# Fitting a helical minibinder to an Enterococcus protein

How can helices grip a surface made largely of β-strands? This site mixes aliphatic and aromatic side chains with charged groups and backbone amides, so a binder must cover nonpolar surface without stranding polar atoms. The target is a putative pyridoxamine 5'-phosphate oxidase domain-containing protein from Enterococcus, and the binder has 86 residues.

Target sequence: MSNRRKKENTCNELVVIMTTNAMRFPEVQAFWKPCRKLNTYSMLFCMEEEDLIASCLKANPRGSVCIFNLETEHVLLLKGIFTQVKVTKLQLEDYFVQYEEMKQRMTPIVFEFQSLTKEELTIY

Starting binder: DAEERRRRVRALFRQLLRVFEREGPDSPRLRRVAERILREFGADPDAFPFDPDEFDSVRDVVNAILLFAIANGDAAIFHAVFVGSQ

Backbone model:
Amino acid sequence: MSNRRKKENTCNELVVIMTTNAMRFPEVQAFWKPCRKLNTYSMLFCMEEEDLIASCLKANPRGSVCIFNLETEHVLLLKGIFTQVKVTKLQLEDYFVQYEEMKQRMTPIVFEFQSLTKEELTIY
Amino acid sequence: DAEERRRRVRALFRQLLRVFEREGPDSPRLRRVAERILREFGADPDAFPFDPDEFDSVRDVVNAILLFAIANGDAAIFHAVFVGSQ
């Protein structure tokens, strides 16, 4: 029986959601662990239903995802649509490595992000 | 204005790289440049946990700055610096 591998987080990517609240003011949140890339243009985000960003995304599904590759100093700016999706408990456990640590303290809500545009930038 | 702030932030990140290369992670100048970047994002630099022992490379410093700015800074400034380039 193989030992469970714990991926040491020497993360070279920082994933950030940028959106607006109901008053049209900008909001930003970093997503380190409860994020799963599905492909180049889409990813899943697991967050707390009570998070401000969750209410922002319910009210305004258009937003941006900024991926900072700290190793290459490149930034990938994706603009697109967030859609709330229903996932099973088994899918949460499979998709989000850190879900077991979180599920005791959060009411999970999942959004799927689909990119409409892509822009590459640099940090400097 | 937003374009001028973006230019200042980029220049400060370049300075951060140069200082790290010349003086390493335990440099008072590196700390001061990091604090100036945080001020540009509207974050309180006095609250920033500058820990040189955690910085194996300048990338660790950049990551720490960005995470702190996202959590404690002004979201409008963050948007202007990284999204406002349309």
């Amino acid at each position: 029986m193989s030992n469970r591998r714990k991926k040491e987080n020497t993360c070279n990517e920082l994933v950030v959601i940028m959106t607006t609240n109901a008053m049209r003011f900008p909001e930003v949140q970093a997503f380190w662990k409860p994020c799963r890339k599905l492909n180049t243009y889409s990813m899943l985000f697991c967050m707390e239903e009570e998070d401000l960003i969750a209410s922002c995304l319910k009210a305004n599904p258009r937003g941006s995802v900024c991926i900072f590759n700290l190793e290459t100093e490149h930034v990938l700016l994706l603009k697109g649509i967030f859609t709330q999706v229903k996932v099973t408990k088994l899918q949460l456990e499979d998709y989000f490595v850190q879900y077991e640590e979180m599920k005791q303290r959060m009411t999970p809500i999942v959004f799927e992000f689909q990119s409409l545009t892509k822009e590459e930038l640099t940090i400097y | 204005d937003a374009e001028e702030r973006r230019r200042r932030v980029r220049a400060l990140f370049r300075q951060l790289l140069r200082v790290f290369e010349r003086e390493g992670p335990d440099s008072p100048r590196l700390r001061r440049v990091a604090e100036r970047i945080l001020r540009e994002f509207g974050a309180d630099p006095d609250a920033f946990p500058f820990d040189p022992d955690e910085f194996d490379s300048v990338r660790d410093v950049v990551n720490a700055i960005l995470l702190f700015a996202i959590a404690n800074g002004d979201a409008a400034i963050f948007h202007a610096v990284f999204v406002g380039s349309q």

All structures and binding outcomes here come from computed models of the complex, not from measurements. Each round edits the binder and compares it with the reference, the best design so far.

## The helices facing the strands

Q: What does R10G+I70F+F82L do in round 1?

A: It is strongly disfavored by the calculation. In the reference, binder Arg10 (helix 1) touches target Tyr124, Ile70 (helix 3) rests on target Val16, Val28, Gln29 and Ala30, and Phe82 (helix 4) meets target Phe68. The variant has no reliable pose, and any of the edits could be responsible.

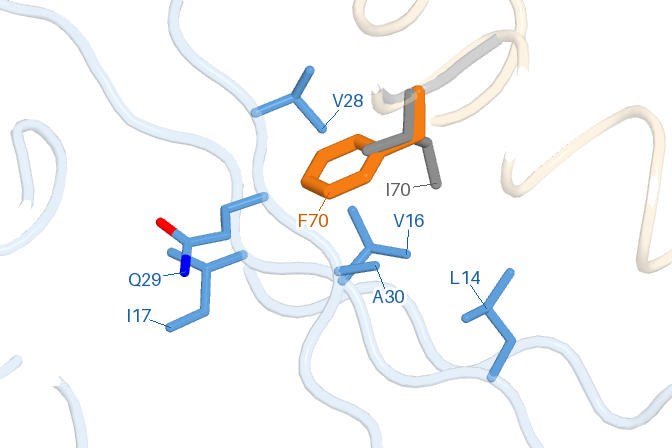
I70F is overlaid on the earlier pose near target Val16, Val28 and Ala30, with the old side chain gray, the new one orange and target residues blue. Dashes in these pictures mark polar contacts in a single prediction; the text goes by what most predictions agree on, which may be fewer bonds.

Q: How does F13Y+L66R+F82Y fare in round 2?

A: Predicted binding is much weaker, with no dependable placement. Binder Phe13 normally lies against target Ile123 and Tyr124, and Leu66 against target Leu14 and Phe68. Adding hydroxyls and a charge to nonpolar contacts plausibly costs hydration that the target cannot replace.

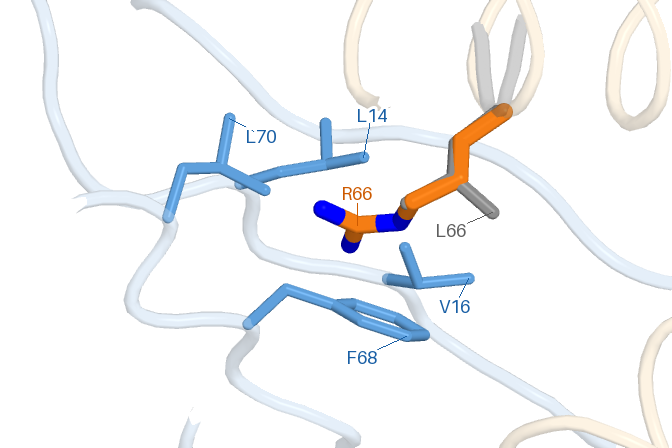
L66R is superimposed on the earlier pose beside target Leu14, Val16, Phe68 and Leu70.

Q: What follows from R14Q+A75V+H79D in round 3?

A: The set is predicted to impair binding greatly, leaving the pose uncertain. Binder Arg14 had touched target Tyr124, and Ala75 target Pro26, Glu27 and Val28. Binder His79 had covered target Met18, Thr19 and Pro26 while hydrogen-bonding to the Glu27 backbone. Aspartate would struggle to imitate that, though its effect is not isolated.

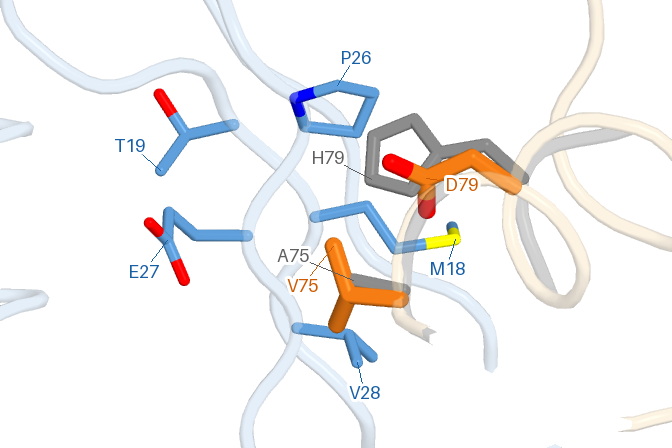
H79D and A75V are laid onto the earlier pose near target Met18, Pro26 and Glu27.

Q: And I70E alone, in round 4?

A: The calculation strongly disfavors it, and no convincing complex emerges. Glutamate probably fails because it brings a carboxylate to the mostly nonpolar patch that isoleucine covers around target Val16, Val28 and Ala30.

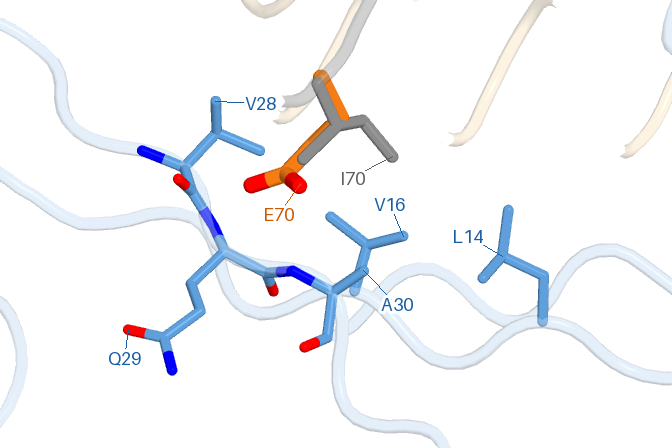
I70E is overlaid on the earlier pose among target Val16, Val28, Gln29 and Ala30.

## Around target Leu70 and Phe68

Q: What comes of R10Y+N63V+F82L in round 5?

A: Predicted binding is weaker. The edits alter the binder's contacts with target Tyr124, Leu70 and Phe68, respectively. Without a trustworthy new pose, their separate effects remain unknown.

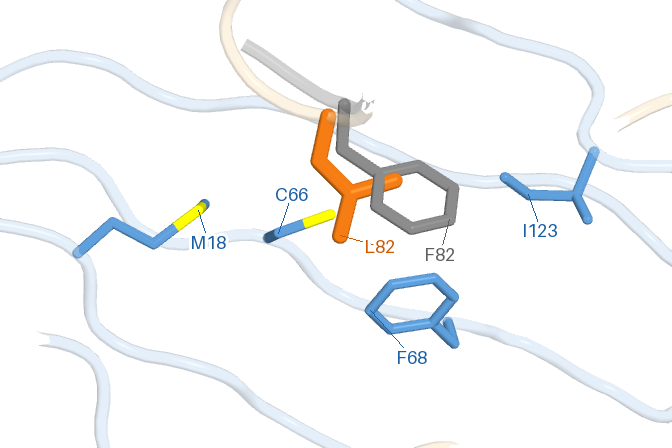
F82L is shown with target Met18, Cys66, Phe68 and Ile123.

Q: What does N63L do in round 6?

A: It is predicted to improve binding and becomes the reference. Binder Asn63, on helix 3, touched only target Leu70. Leucine keeps that contact and also reaches target Leu14 and Trp32. Replacing an amide with a similarly sized hydrocarbon likely suits these greasy neighbors.

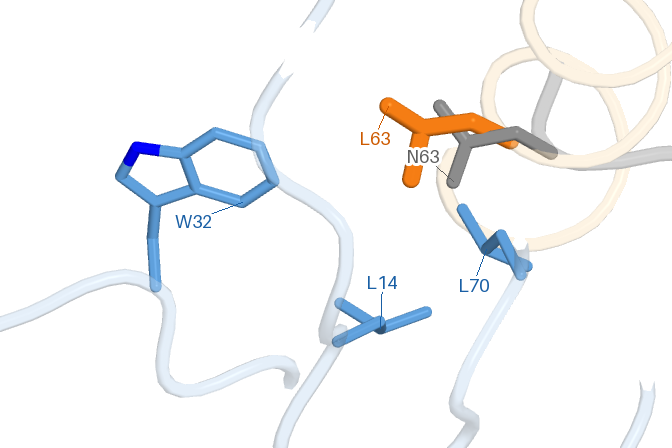
N63L is shown beside target Leu14, Trp32 and Leu70.

Q: How is F82W received in round 7?

A: Predicted binding is far weaker. Phenylalanine had lain against target Phe68, whereas the tryptophan variant finds no reliable pose. The larger ring may not fit these surroundings, but no contacts confirm that.

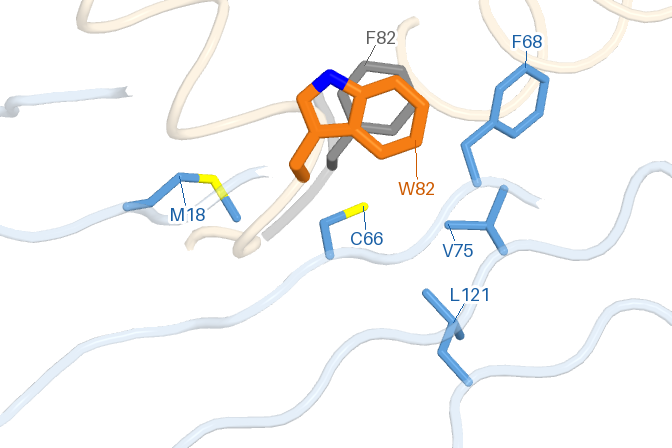
F82W is shown near target Met18, Phe68, Val75 and Leu121.

## The target's chain ends and strand face

Q: Where does R10N+F13L+E54Y lead in round 8?

A: It is heavily disfavored by the calculation, with an unresolved pose. Two edits shorten binder side chains that meet the target's C-terminal Ile123 and Tyr124. The third removes the salt bridge from binder loop residue Glu54 to target Arg5. Either end could account for the loss.

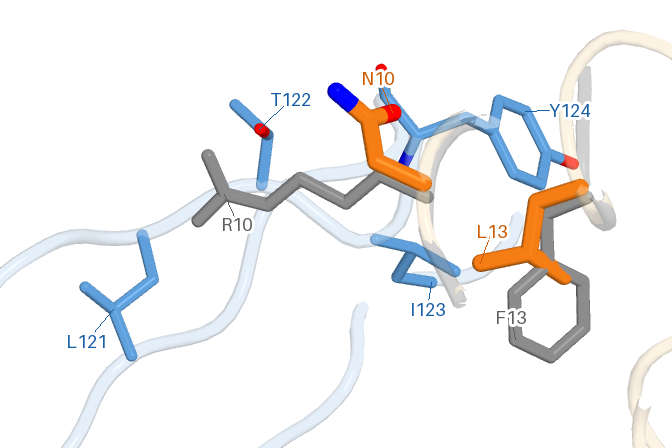
R10N and F13L are laid onto the earlier pose beside target residues Leu121 through Tyr124.

Q: What about R14M+F55M+I70Y in round 9?

A: Predicted binding is much weaker, and the placement is unreliable. Binder Arg14 had met target Tyr124, while the loop's Phe55 had no steady target contact. Tyrosine at binder position 70 may be too bulky and polar beside target Val16 and Val28, although the edits cannot be separated.

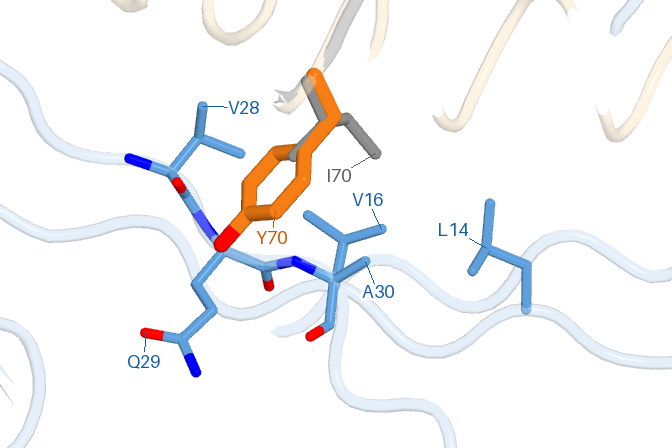
I70Y is superimposed on the earlier pose near target Val16, Val28 and Ala30.

Q: What does V83A change in round 10?

A: It is predicted to impair binding severely. Binder Val83, on helix 4, touched target Met18 and Leu77, but alanine keeps only Met18. The pose shifts, and binder Arg10, Ile70 and Ala75 lose target Tyr124, Gln29 and Glu27, respectively. In this background, valine's bulk seems to help seat the binder.

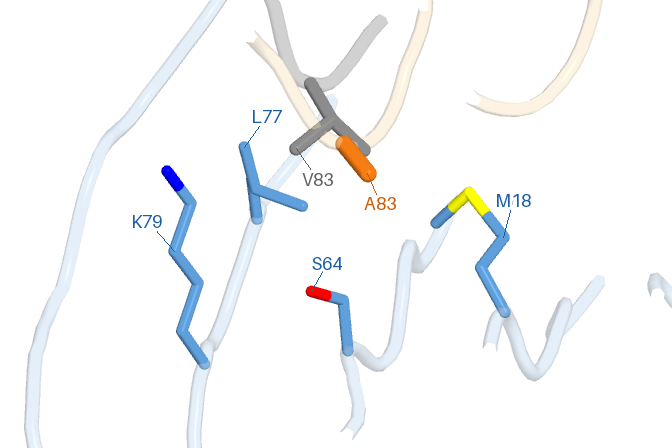
V83A is shown with target Met18, Leu77 and Lys79.

Q: How does R59H+D60W+A75Y fare in round 11?

A: The calculation strongly disfavors it and yields no credible pose. Binder Arg59 had rested on target Leu70 and Glu71, while Asp60 lacked a steady partner. Tyrosine might crowd the space binder Ala75 occupies beside target Pro26, but that is untested alone.

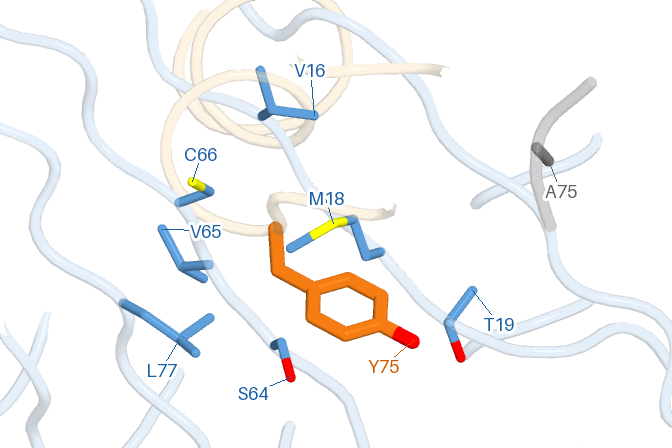
A75Y is overlaid on the earlier pose near target Val16, Met18 and Cys66.

Q: What happens with L67H in round 12?

A: Predicted binding is weaker. Binder position 67, on helix 3, trades target Leu14 for Trp32. Elsewhere, binder Ala76 gains target Pro26 and Arg10 loses target Tyr124. The polar imidazole appears a poor substitute for leucine against leucine.

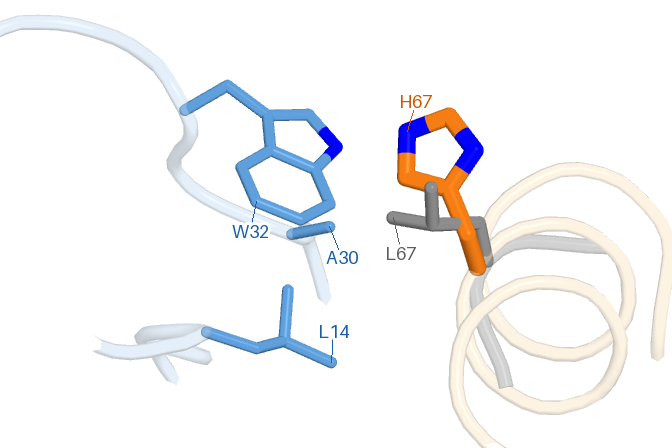
L67H is shown beside target Leu14, Ala30 and Trp32.

## Helix 1, the loops and helix 4

Q: What is the effect of L17E in round 13?

A: Predicted binding is essentially unchanged, so the reference stays. Binder Leu17 has no steady contact in that model. Glutamate touches and hydrogen-bonds to target Tyr124 but sits near the like-charged target Glu73, and binder His79 loses target Thr19. Gains and costs may cancel.

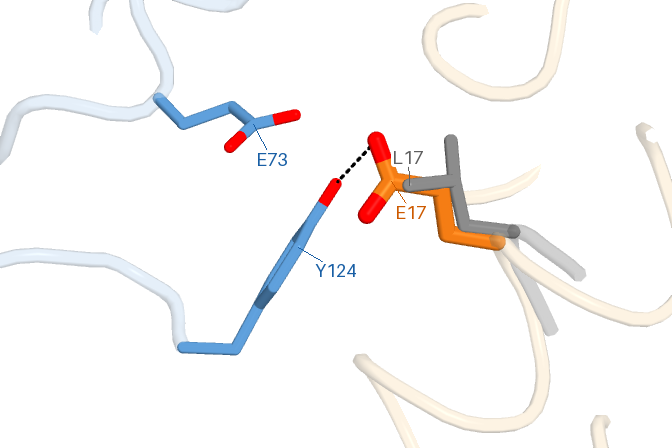
L17E is shown with target Glu73 and Tyr124.

Q: What does E54I+F55M+S85M bring in round 14?

A: It is predicted to impair binding greatly, with no settled pose. Of these binder loop residues, only Glu54 had a steady partner, target Arg5. Losing that salt bridge could matter, as could altered loop shape.

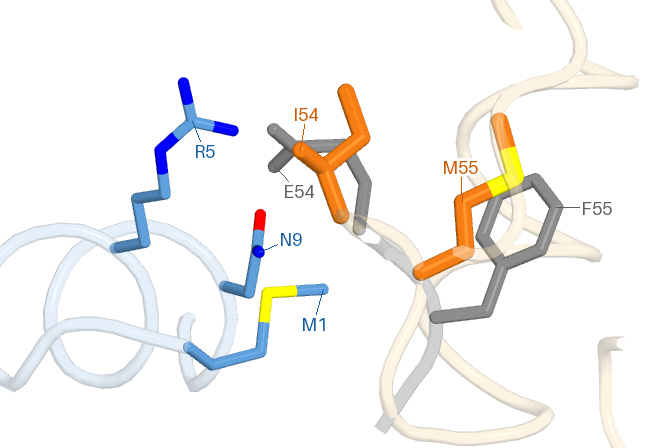
E54I and F55M are laid onto the earlier pose near target Met1, Arg5 and Asn9.

Q: How does L17E+F82W+V83A fare in round 15?

A: It is strongly favored by the calculation and becomes the reference. Binder Trp82 keeps target Phe68 and adds Val75 and Ile123. Ala83 retains target Leu77 but releases Met18. Glu17 touches target Tyr124, still near Glu73.

Individually, these edits were neutral or very damaging in the models, so the gain belongs to the combination. Perhaps shrinking binder position 83 lets helix 4 accommodate the indole, whose wider contacts compensate for the lost valine. That pair is never tested without L17E.

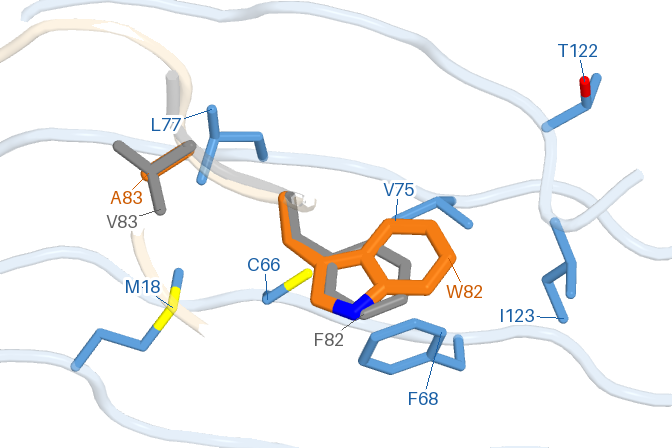
F82W and V83A are shown among target Met18, Phe68, Val75, Leu77 and Ile123.

Q: What does E54R do in round 16?

A: Predicted binding is far weaker. Binder Glu54 now only grazes target Met1 and Lys6, arginine finds no steady partner, and binder Ile70 loses target Ala30. These small changes hardly explain the drop, though repulsion from the target's basic N-terminus is plausible.

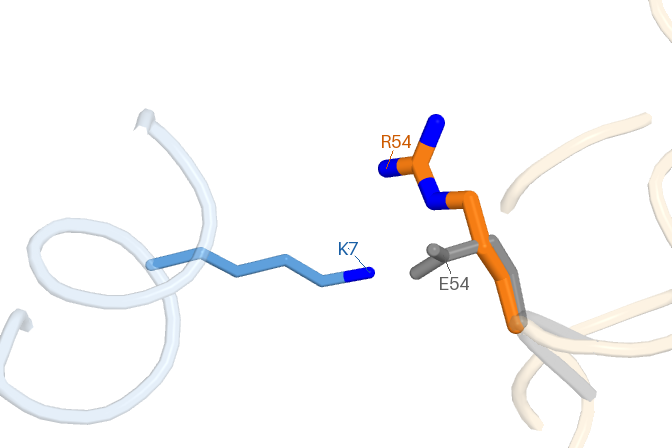
E54R is shown near target Lys7, with the old binder laid onto the new pose.

Q: What results from R10H+I70F+Q86E in round 17?

A: The set is strongly disfavored by the calculation and lacks a dependable pose. Binder Arg10 had hydrogen-bonded to the target Thr122 backbone, Ile70 had covered the patch around target Val28, and Gln86 had brushed target Lys79. Histidine may lack reach and phenylalanine may crowd, but neither is isolated.

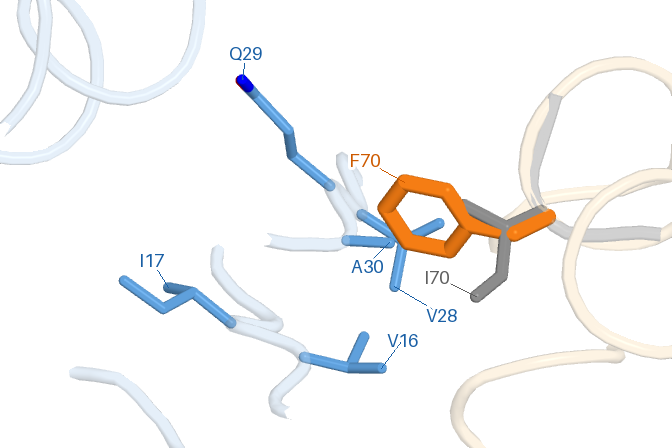
I70F is overlaid on the earlier pose beside target Val16, Val28, Gln29 and Ala30.

## The whole interface

The best design comes from round 15 and carries L17E+N63L+F82W+V83A. Its modelled interface is confident, and its predicted binding is much stronger than the starting binder's.

Final binder: DAEERRRRVRALFRQLERVFEREGPDSPRLRRVAERILREFGADPDAFPFDPDEFDSVRDVVLAILLFAIANGDAAIFHAVWAGSQ

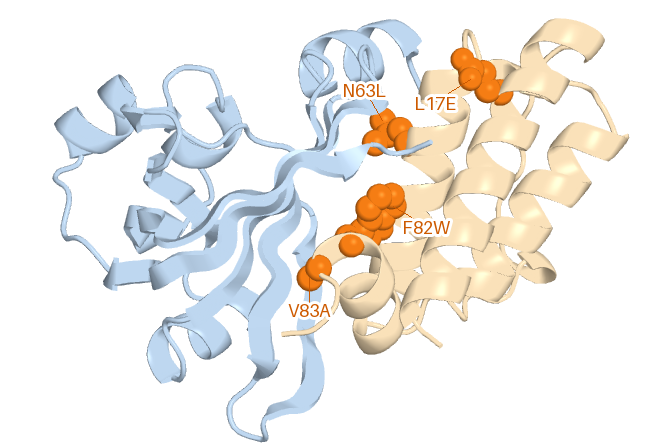
The final complex shows the target in pale blue, the binder in pale orange and side chains changed from the start as orange spheres.

The predictions favor aliphatic side chains along binder helix 3: leucines at 63, 66 and 67 around target Leu14, and Ile70 over target Val16 and Val28. On helix 4, they favor Trp82 against target Phe68, Val75 and Ile123 when accompanied by Ala83 and Glu17. Binder Phe78 and His79 cover target Met18, with His79 also bonding to the Glu27 backbone and little Ala75 meeting target Pro26. Binder Arg10, Phe13 and Arg14 hold the target's C-terminus, though these retained positions are never edited singly.

The models advise against glutamate at binder position 70, histidine at 67, arginine in place of Glu54, and either F82W or V83A alone. Aromatic rings at 70 also look risky, although that evidence comes only from combined edits.